# Minibinder variants against Dole_1911

The binder covers a largely hydrophobic stretch of β-strands on Dole_1911, a putative regulatory protein from *Desulfosudis oleivorans*, along with the neighboring helices and loops.

Target sequence: MHRKNLLNIGFGNRIVAEDIIAVVSPASAPVKRMKDEAKKAGRLVDATQGRKTRSVIVMASNHVILSAIHTETISQRFAAINGNRLGPDDDPDLMPE

Starting binder, 88 residues: NPPIIYINVKGEEAKKELLKIVKEYNSKKKFTEKHMKKTAKKLNKHFKKYGVNIKAKVEDGKLNLYNETDLDTIQIASSGPLHVKILQ

Structure prediction before any mutation:
Amino acid sequence: MHRKNLLNIGFGNRIVAEDIIAVVSPASAPVKRMKDEAKKAGRLVDATQGRKTRSVIVMASNHVILSAIHTETISQRFAAINGNRLGPDDDPDLMPE
Amino acid sequence: NPPIIYINVKGEEAKKELLKIVKEYNSKKKFTEKHMKKTAKKLNKHFKKYGVNIKAKVEDGKLNLYNETDLDTIQIASSGPLHVKILQ
Repeated sequence: MHRKNLLNIGFGNRIVAEDIIAVVSPASAPVKRMKDEAKKAGRLVDATQGRKTRSVIVMASNHVILSAIHTETISQRFAAINGNRLGPDDDPDLMPE
Repeated sequence: NPPIIYINVKGEEAKKELLKIVKEYNSKKKFTEKHMKKTAKKLNKHFKKYGVNIKAKVEDGKLNLYNETDLDTIQIASSGPLHVKILQ
């Protein structure tokens, strides 16, 4: 019950799922401000490898993480953590666009 | 595509309560400032009760959700329905 569950956010990057506060679509002006403030504070982590940001992940540590994985896909992966872990490959998503 | 926020809420009661607040908010045809402020109050009580680091605030005719520990990081803003889902 005290296992930390890792969530794949693209390009081999994994985060602790229970430390996620929220996952936000990148489409709005408030997200731009959120990114700018996190960058200014030294708390912006860019995990996109230069691809289009498709989700913005807010962590309990107040870090903001940019991912090239769509918000719906992040949500599906979060749900799967409580599901079947017997899949032969839980490989990182290598789907840069 | 309107902005969507998935919120990580711990516990069955907390998930049900959050979804109920959002459903009731989204059920109105008009999104008046009064309706937004009432909902912001309910959301803030909910987030505080369950230890979720998100605040709700009505500003510039929009219902804003932002990080409680960094009040300058607005996550979403809407003058209409909230597109809130549970990260589950």

The target's I21–V24 strand runs through the site, between one helix carrying P30, M34 and E37 and another carrying T71, S75 and F78. Binder residues I4, Y6 and N8 form backbone hydrogen bonds with target S25, V23 and I21, respectively. The structures and the binding effects judged from them are all computed, not measured. Each step modifies the current lead, initially the starting binder.

## Step 1: I74P

With I74P, modelled binding to the target rises. Proline keeps this loop position against target P30. Binder N67, T73 and Q75 gain contacts with target V58, R33 and S28, respectively. Binder D70 loses its salt bridge to target R43, but binder D72 escapes the like charge of target E37. Proline restricts the backbone and may settle the loop into a better shape. I74P is carried forward.

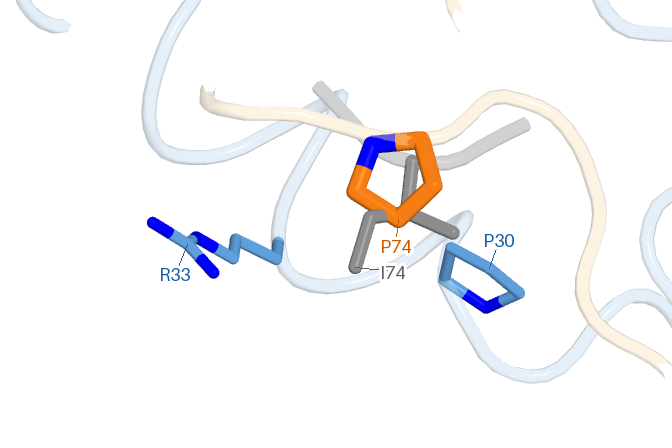
I74P, with the old side chain in gray, the new one in orange, and target P30 and R33 in blue. Dashes in these pictures mark polar contacts in a single prediction; the text counts only contacts that most of the models share.

## Step 2: Y6I

Once Y6I is made, the binder is predicted to grip far more loosely than the current lead. In the first strand, Y6 pairs its backbone with target V23 and rests against target T71 and S75. The variant cannot be placed reliably, perhaps because the shorter isoleucine cannot reach the helix as the aromatic ring does. Y6 stays.

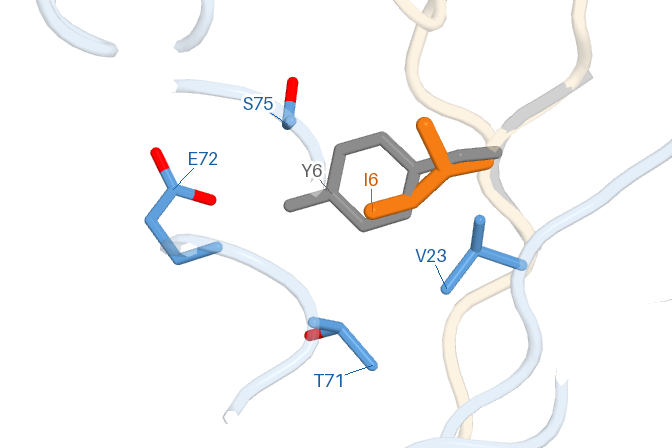
Y6I beside target V23, T71, E72 and S75.

## Step 3: I5W+I54L

There is reason to expect that I5W+I54L makes binding much weaker. Both strand positions keep their target partners, A22 and V24 for residue 5 and I21 for residue 54. Binder Y6 and N8 add contacts, but P3 leaves target S28 and N67 leaves target V58. Tryptophan's bulk may shift the fit, although neither mutation is tested alone. Both are dropped.

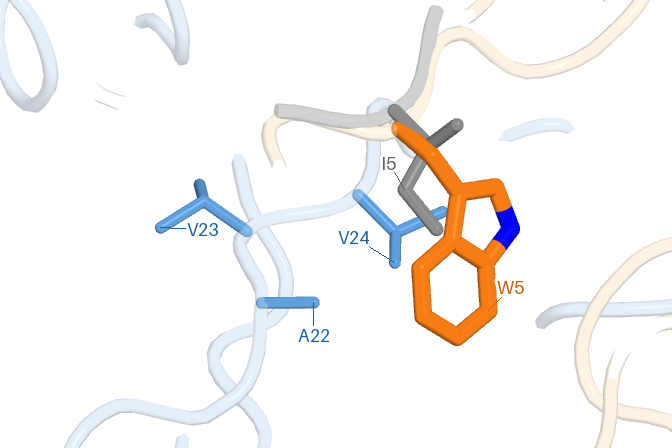
I5W with target A22, V23 and V24.

## Step 4: Q88E

The Q88E variant is expected to bind about as well as the current lead. The binder's C-terminal residue only grazes target S75, F78 and A79, and glutamate adds a similarly faint touch on target N82. Such a peripheral position seems to tolerate the charge, despite some lost packing at binder N8 and T73. The lead is unchanged.

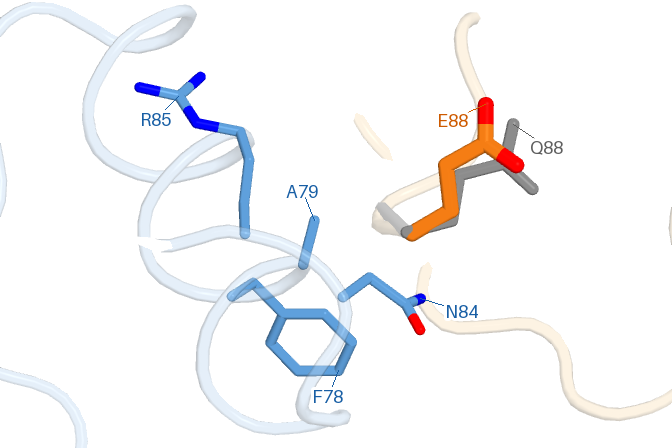
Q88E near target F78, A79, N84 and R85.

## Step 5: I4V+N8H

With I4V+N8H, predicted binding drops sharply. In the lead, these loop residues flank the first strand: I4 hydrogen-bonds to target S25, while N8 bonds to the backbone of target I20 and I21 and leans on target F78. The variant has no dependable binding arrangement. Histidine may be too large to replace asparagine here, but the two effects cannot be separated. Neither mutation is kept.

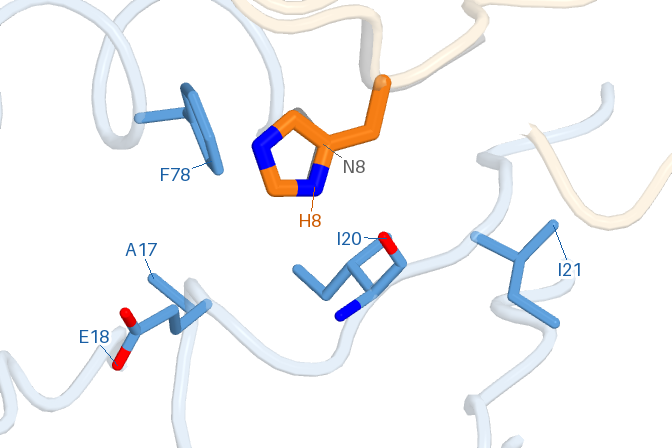
N8H among target A17, E18, I20, I21 and F78.

## Step 6: Y6Q+L87I

Once Y6Q+L87I is made, the expected grip is far looser than the current lead's. Q6 keeps the backbone bond to target V23 but trades packing against target T71 and S75 for a hydrogen bond to the T71 backbone. In the binder's tail, L87 nestles among target I20, V23, S75 and F78, whereas I87 reaches only F78. New salt bridges, from binder D70 and K85 to target R43 and E72, apparently cannot offset the combined loss of packing. The pair is set aside.

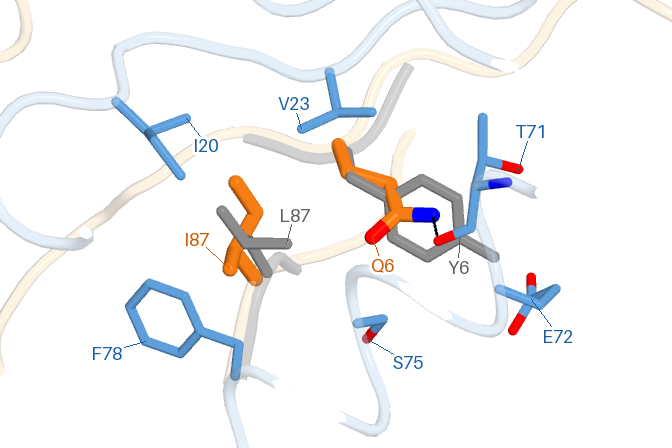
Y6Q+L87I with target I20, V23, T71, E72, S75 and F78.

## Step 7: L87V

L87V is expected to make binding much weaker. Leucine spans the mostly nonpolar patch of target I20, V23, S75 and F78, and with valine the binder's placement becomes uncertain. Valine is also hydrophobic, but shorter and branched nearer the backbone, which suggests that reach and shape matter here. L87 stays.

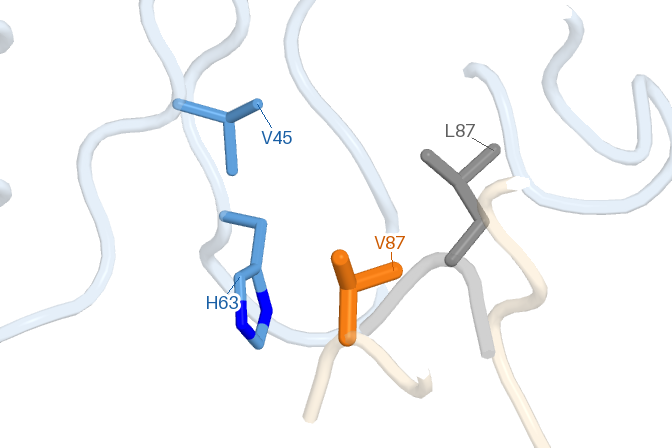
L87V, with the old binder laid onto the new pose, near target V45 and H63.

## Step 8: N53I

The N53I variant is predicted to bind less avidly than the current lead. This loop position keeps its contact with target I21 and adds target A60. Meanwhile, binder N67 shifts from target V58 to I21, and binder D72 loses a backbone hydrogen bond to target R33. Those changes may cost more than the added nonpolar contact returns. N53 stays.

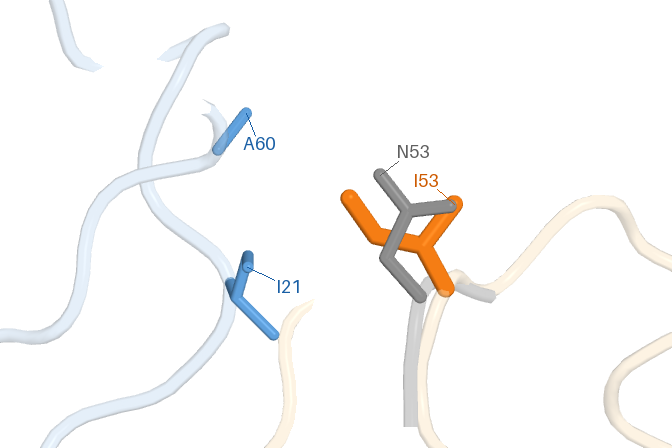
N53I beside target I21 and A60.

## Step 9: I76Y

With I76Y, computed binding rises. In the fourth strand, isoleucine only brushes target S28 and P30, and tyrosine brushes P30 alone, so direct contacts do not explain the gain. The effect may be indirect: binder T73 moves from target R33 to E37, although binder D72 and Q75 lose backbone hydrogen bonds. I76Y joins I74P in the current lead.

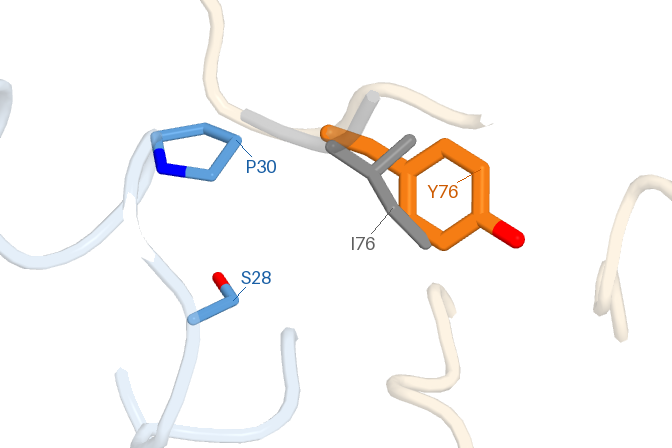
I76Y near target S28 and P30.

## Step 10: N44D+N67D

Once N44D+N67D is made, the binder is predicted to hold the target far more loosely, and no reliable complex emerges. N44, in the second helix, has no lasting target contact. N67, in the third strand, lies against target V58 and hydrogen-bonds to target N62. Aspartate there would put a charge beside nonpolar surface and remove a hydrogen-bond donor, but N44D could also contribute. Both are dropped.

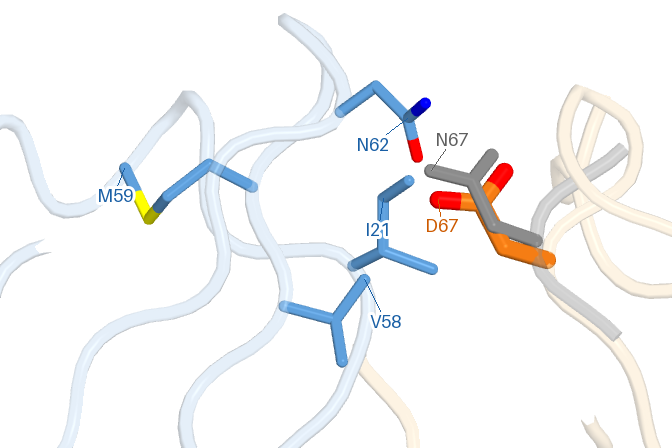
N67D with target I21, V58, M59 and N62.

## Step 11: T69K

There is reason to expect that T69K weakens binding. In the current lead, this loop threonine only skims target N62. Lysine forms a hydrogen bond to the backbone of target A60, but binder T73 parts from target E37. The long side chain may gain its bond at the expense of the loop's fit. T69 stays.

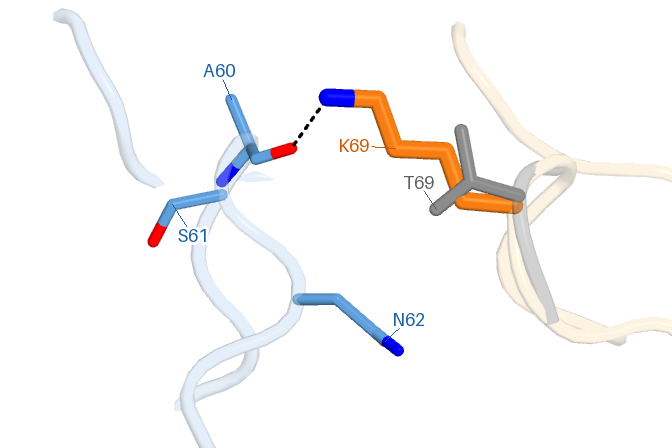
T69K beside target A60, S61 and N62.

## Step 12: T69N

The T69N variant is expected to bind far less avidly than the current lead. Asparagine makes only glancing contact with target A60 and N62. Binder T73, P74 and Q75 lose their respective contacts with target E37, P30 and M34, and binder D72 again nears the negative charge of E37. Together with T69K, this suggests that threonine helps shape the loop. The lead is unchanged.

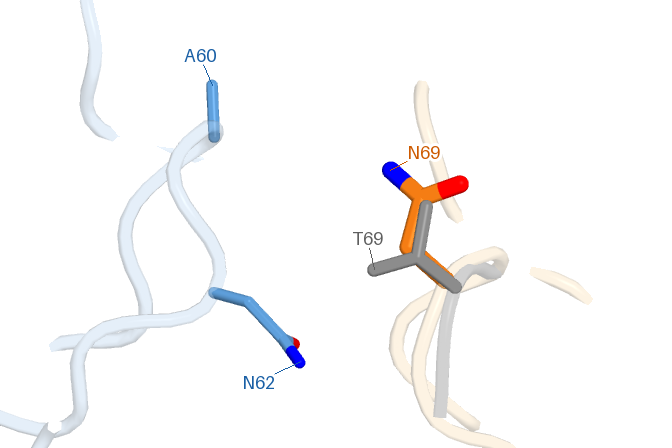
T69N near target A60 and N62.

## Step 13: T73A

With T73A, modelled binding drops. The loop threonine sits against target M34 and E37, while alanine meets target R33 and M34. Binder D72 now presses against E37, so the smaller side chain may let the loop slip toward a repulsive pairing of acids. T73 stays.

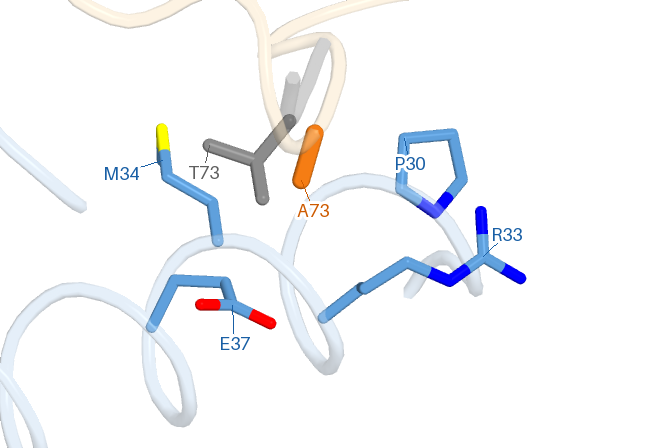
T73A with target P30, R33, M34 and E37.

## Step 14: A77V

Once A77V is made, the predicted grip is looser than the current lead's. Valine turns a faint touch between this fourth-strand position and target P30 into firm contact. However, binder N8 leaves target F78 and binder T73 swaps target E37 for R33, so the added bulk may nudge the binder out of position. A77 stays.

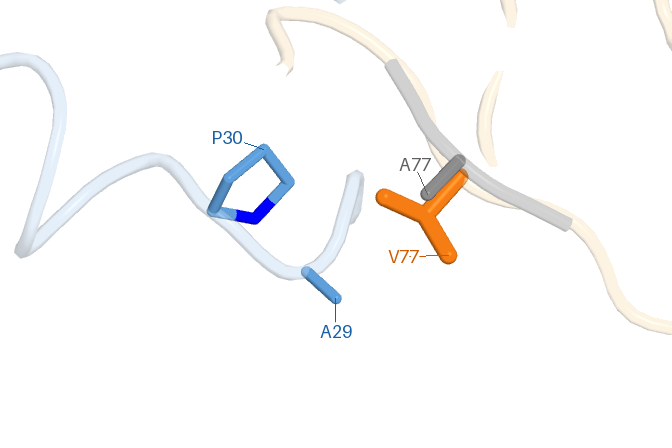
A77V beside target A29 and P30.

## Step 15: L87S

L87S is expected to weaken binding greatly. Leucine covers target I20, V23, S75 and F78, while the serine variant finds no convincing position on the target. A small polar side chain presumably leaves that patch unfilled, consistent with the need for reach inferred from L87V. L87 stays.

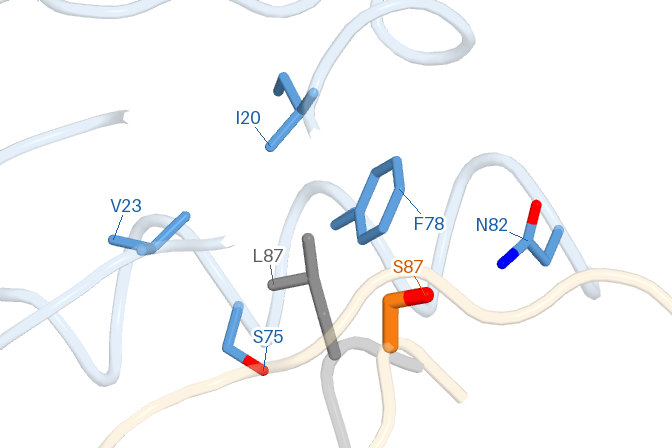
L87S with target I20, V23, S75, F78 and N82.

## Step 16: D70N+Q75M

The D70N+Q75M variant is predicted to bind slightly more avidly than the current lead. Loop residue D70 lies at the fringe of target R43 and N62, whereas neutral N70 settles against N62 and hydrogen-bonds to target E37. In the fourth strand, M75 keeps glutamine's contacts with target M34 and V58 and adds target A22. An amide plausibly suits the nearby acid, and methionine the nonpolar cluster, but neither can be credited alone. Both are kept.

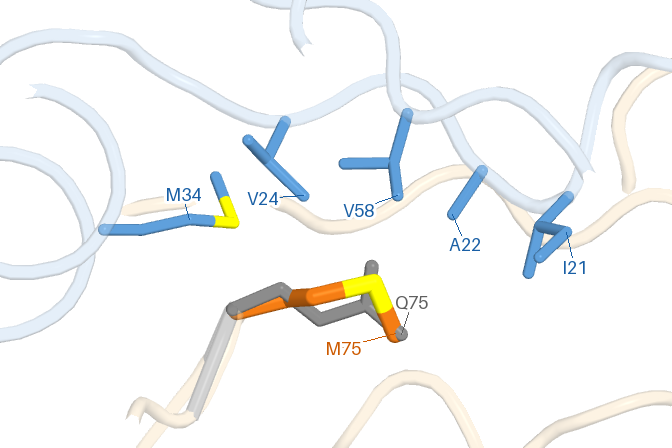
Q75M among target I21, A22, V24, M34 and V58.

## The resulting design: D70N+I74P+Q75M+I76Y

The best design overall carries D70N+I74P+Q75M+I76Y. It is predicted to bind far better than the start, and its interface is modelled with confidence.

Final sequence: NPPIIYINVKGEEAKKELLKIVKEYNSKKKFTEKHMKKTAKKLNKHFKKYGVNIKAKVEDGKLNLYNETNLDTPMYASSGPLHVKILQ

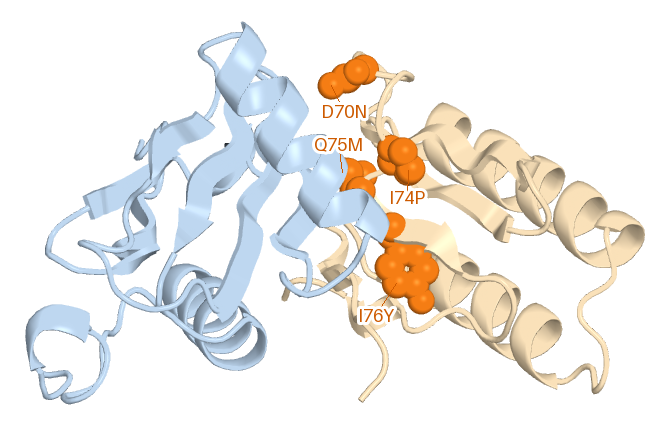
The whole final complex, with the target in pale blue, the binder in pale orange, and side chains that differ from the start as orange spheres.

## What this target wants from a binder

The predictions favor backbone pairing from binder I4, Y6 and N8 along target I21–S25, with binder I5 and I54 covering the adjoining nonpolar side chains. They prefer tyrosine at binder position 6, reaching target T71 and S75, and leucine at 87, filling the patch around target I20, V23 and F78.

Across the rest of the site, the favored binder has threonines at 69 and 73, proline at 74 against target P30, and tyrosine at 76, whose benefit appears indirect. Neutral amides at 67 and 70 and methionine at 75 also fit, although that evidence comes only from paired mutations.

The predictions argue against shortening binder residues 6 or 87, adding bulk at 77, or bringing an acid close to target E37. They also caution against judging a mutation by its own new contact: N53I, T69K and A77V each gain locally, yet lose contacts elsewhere and weaken modelled binding.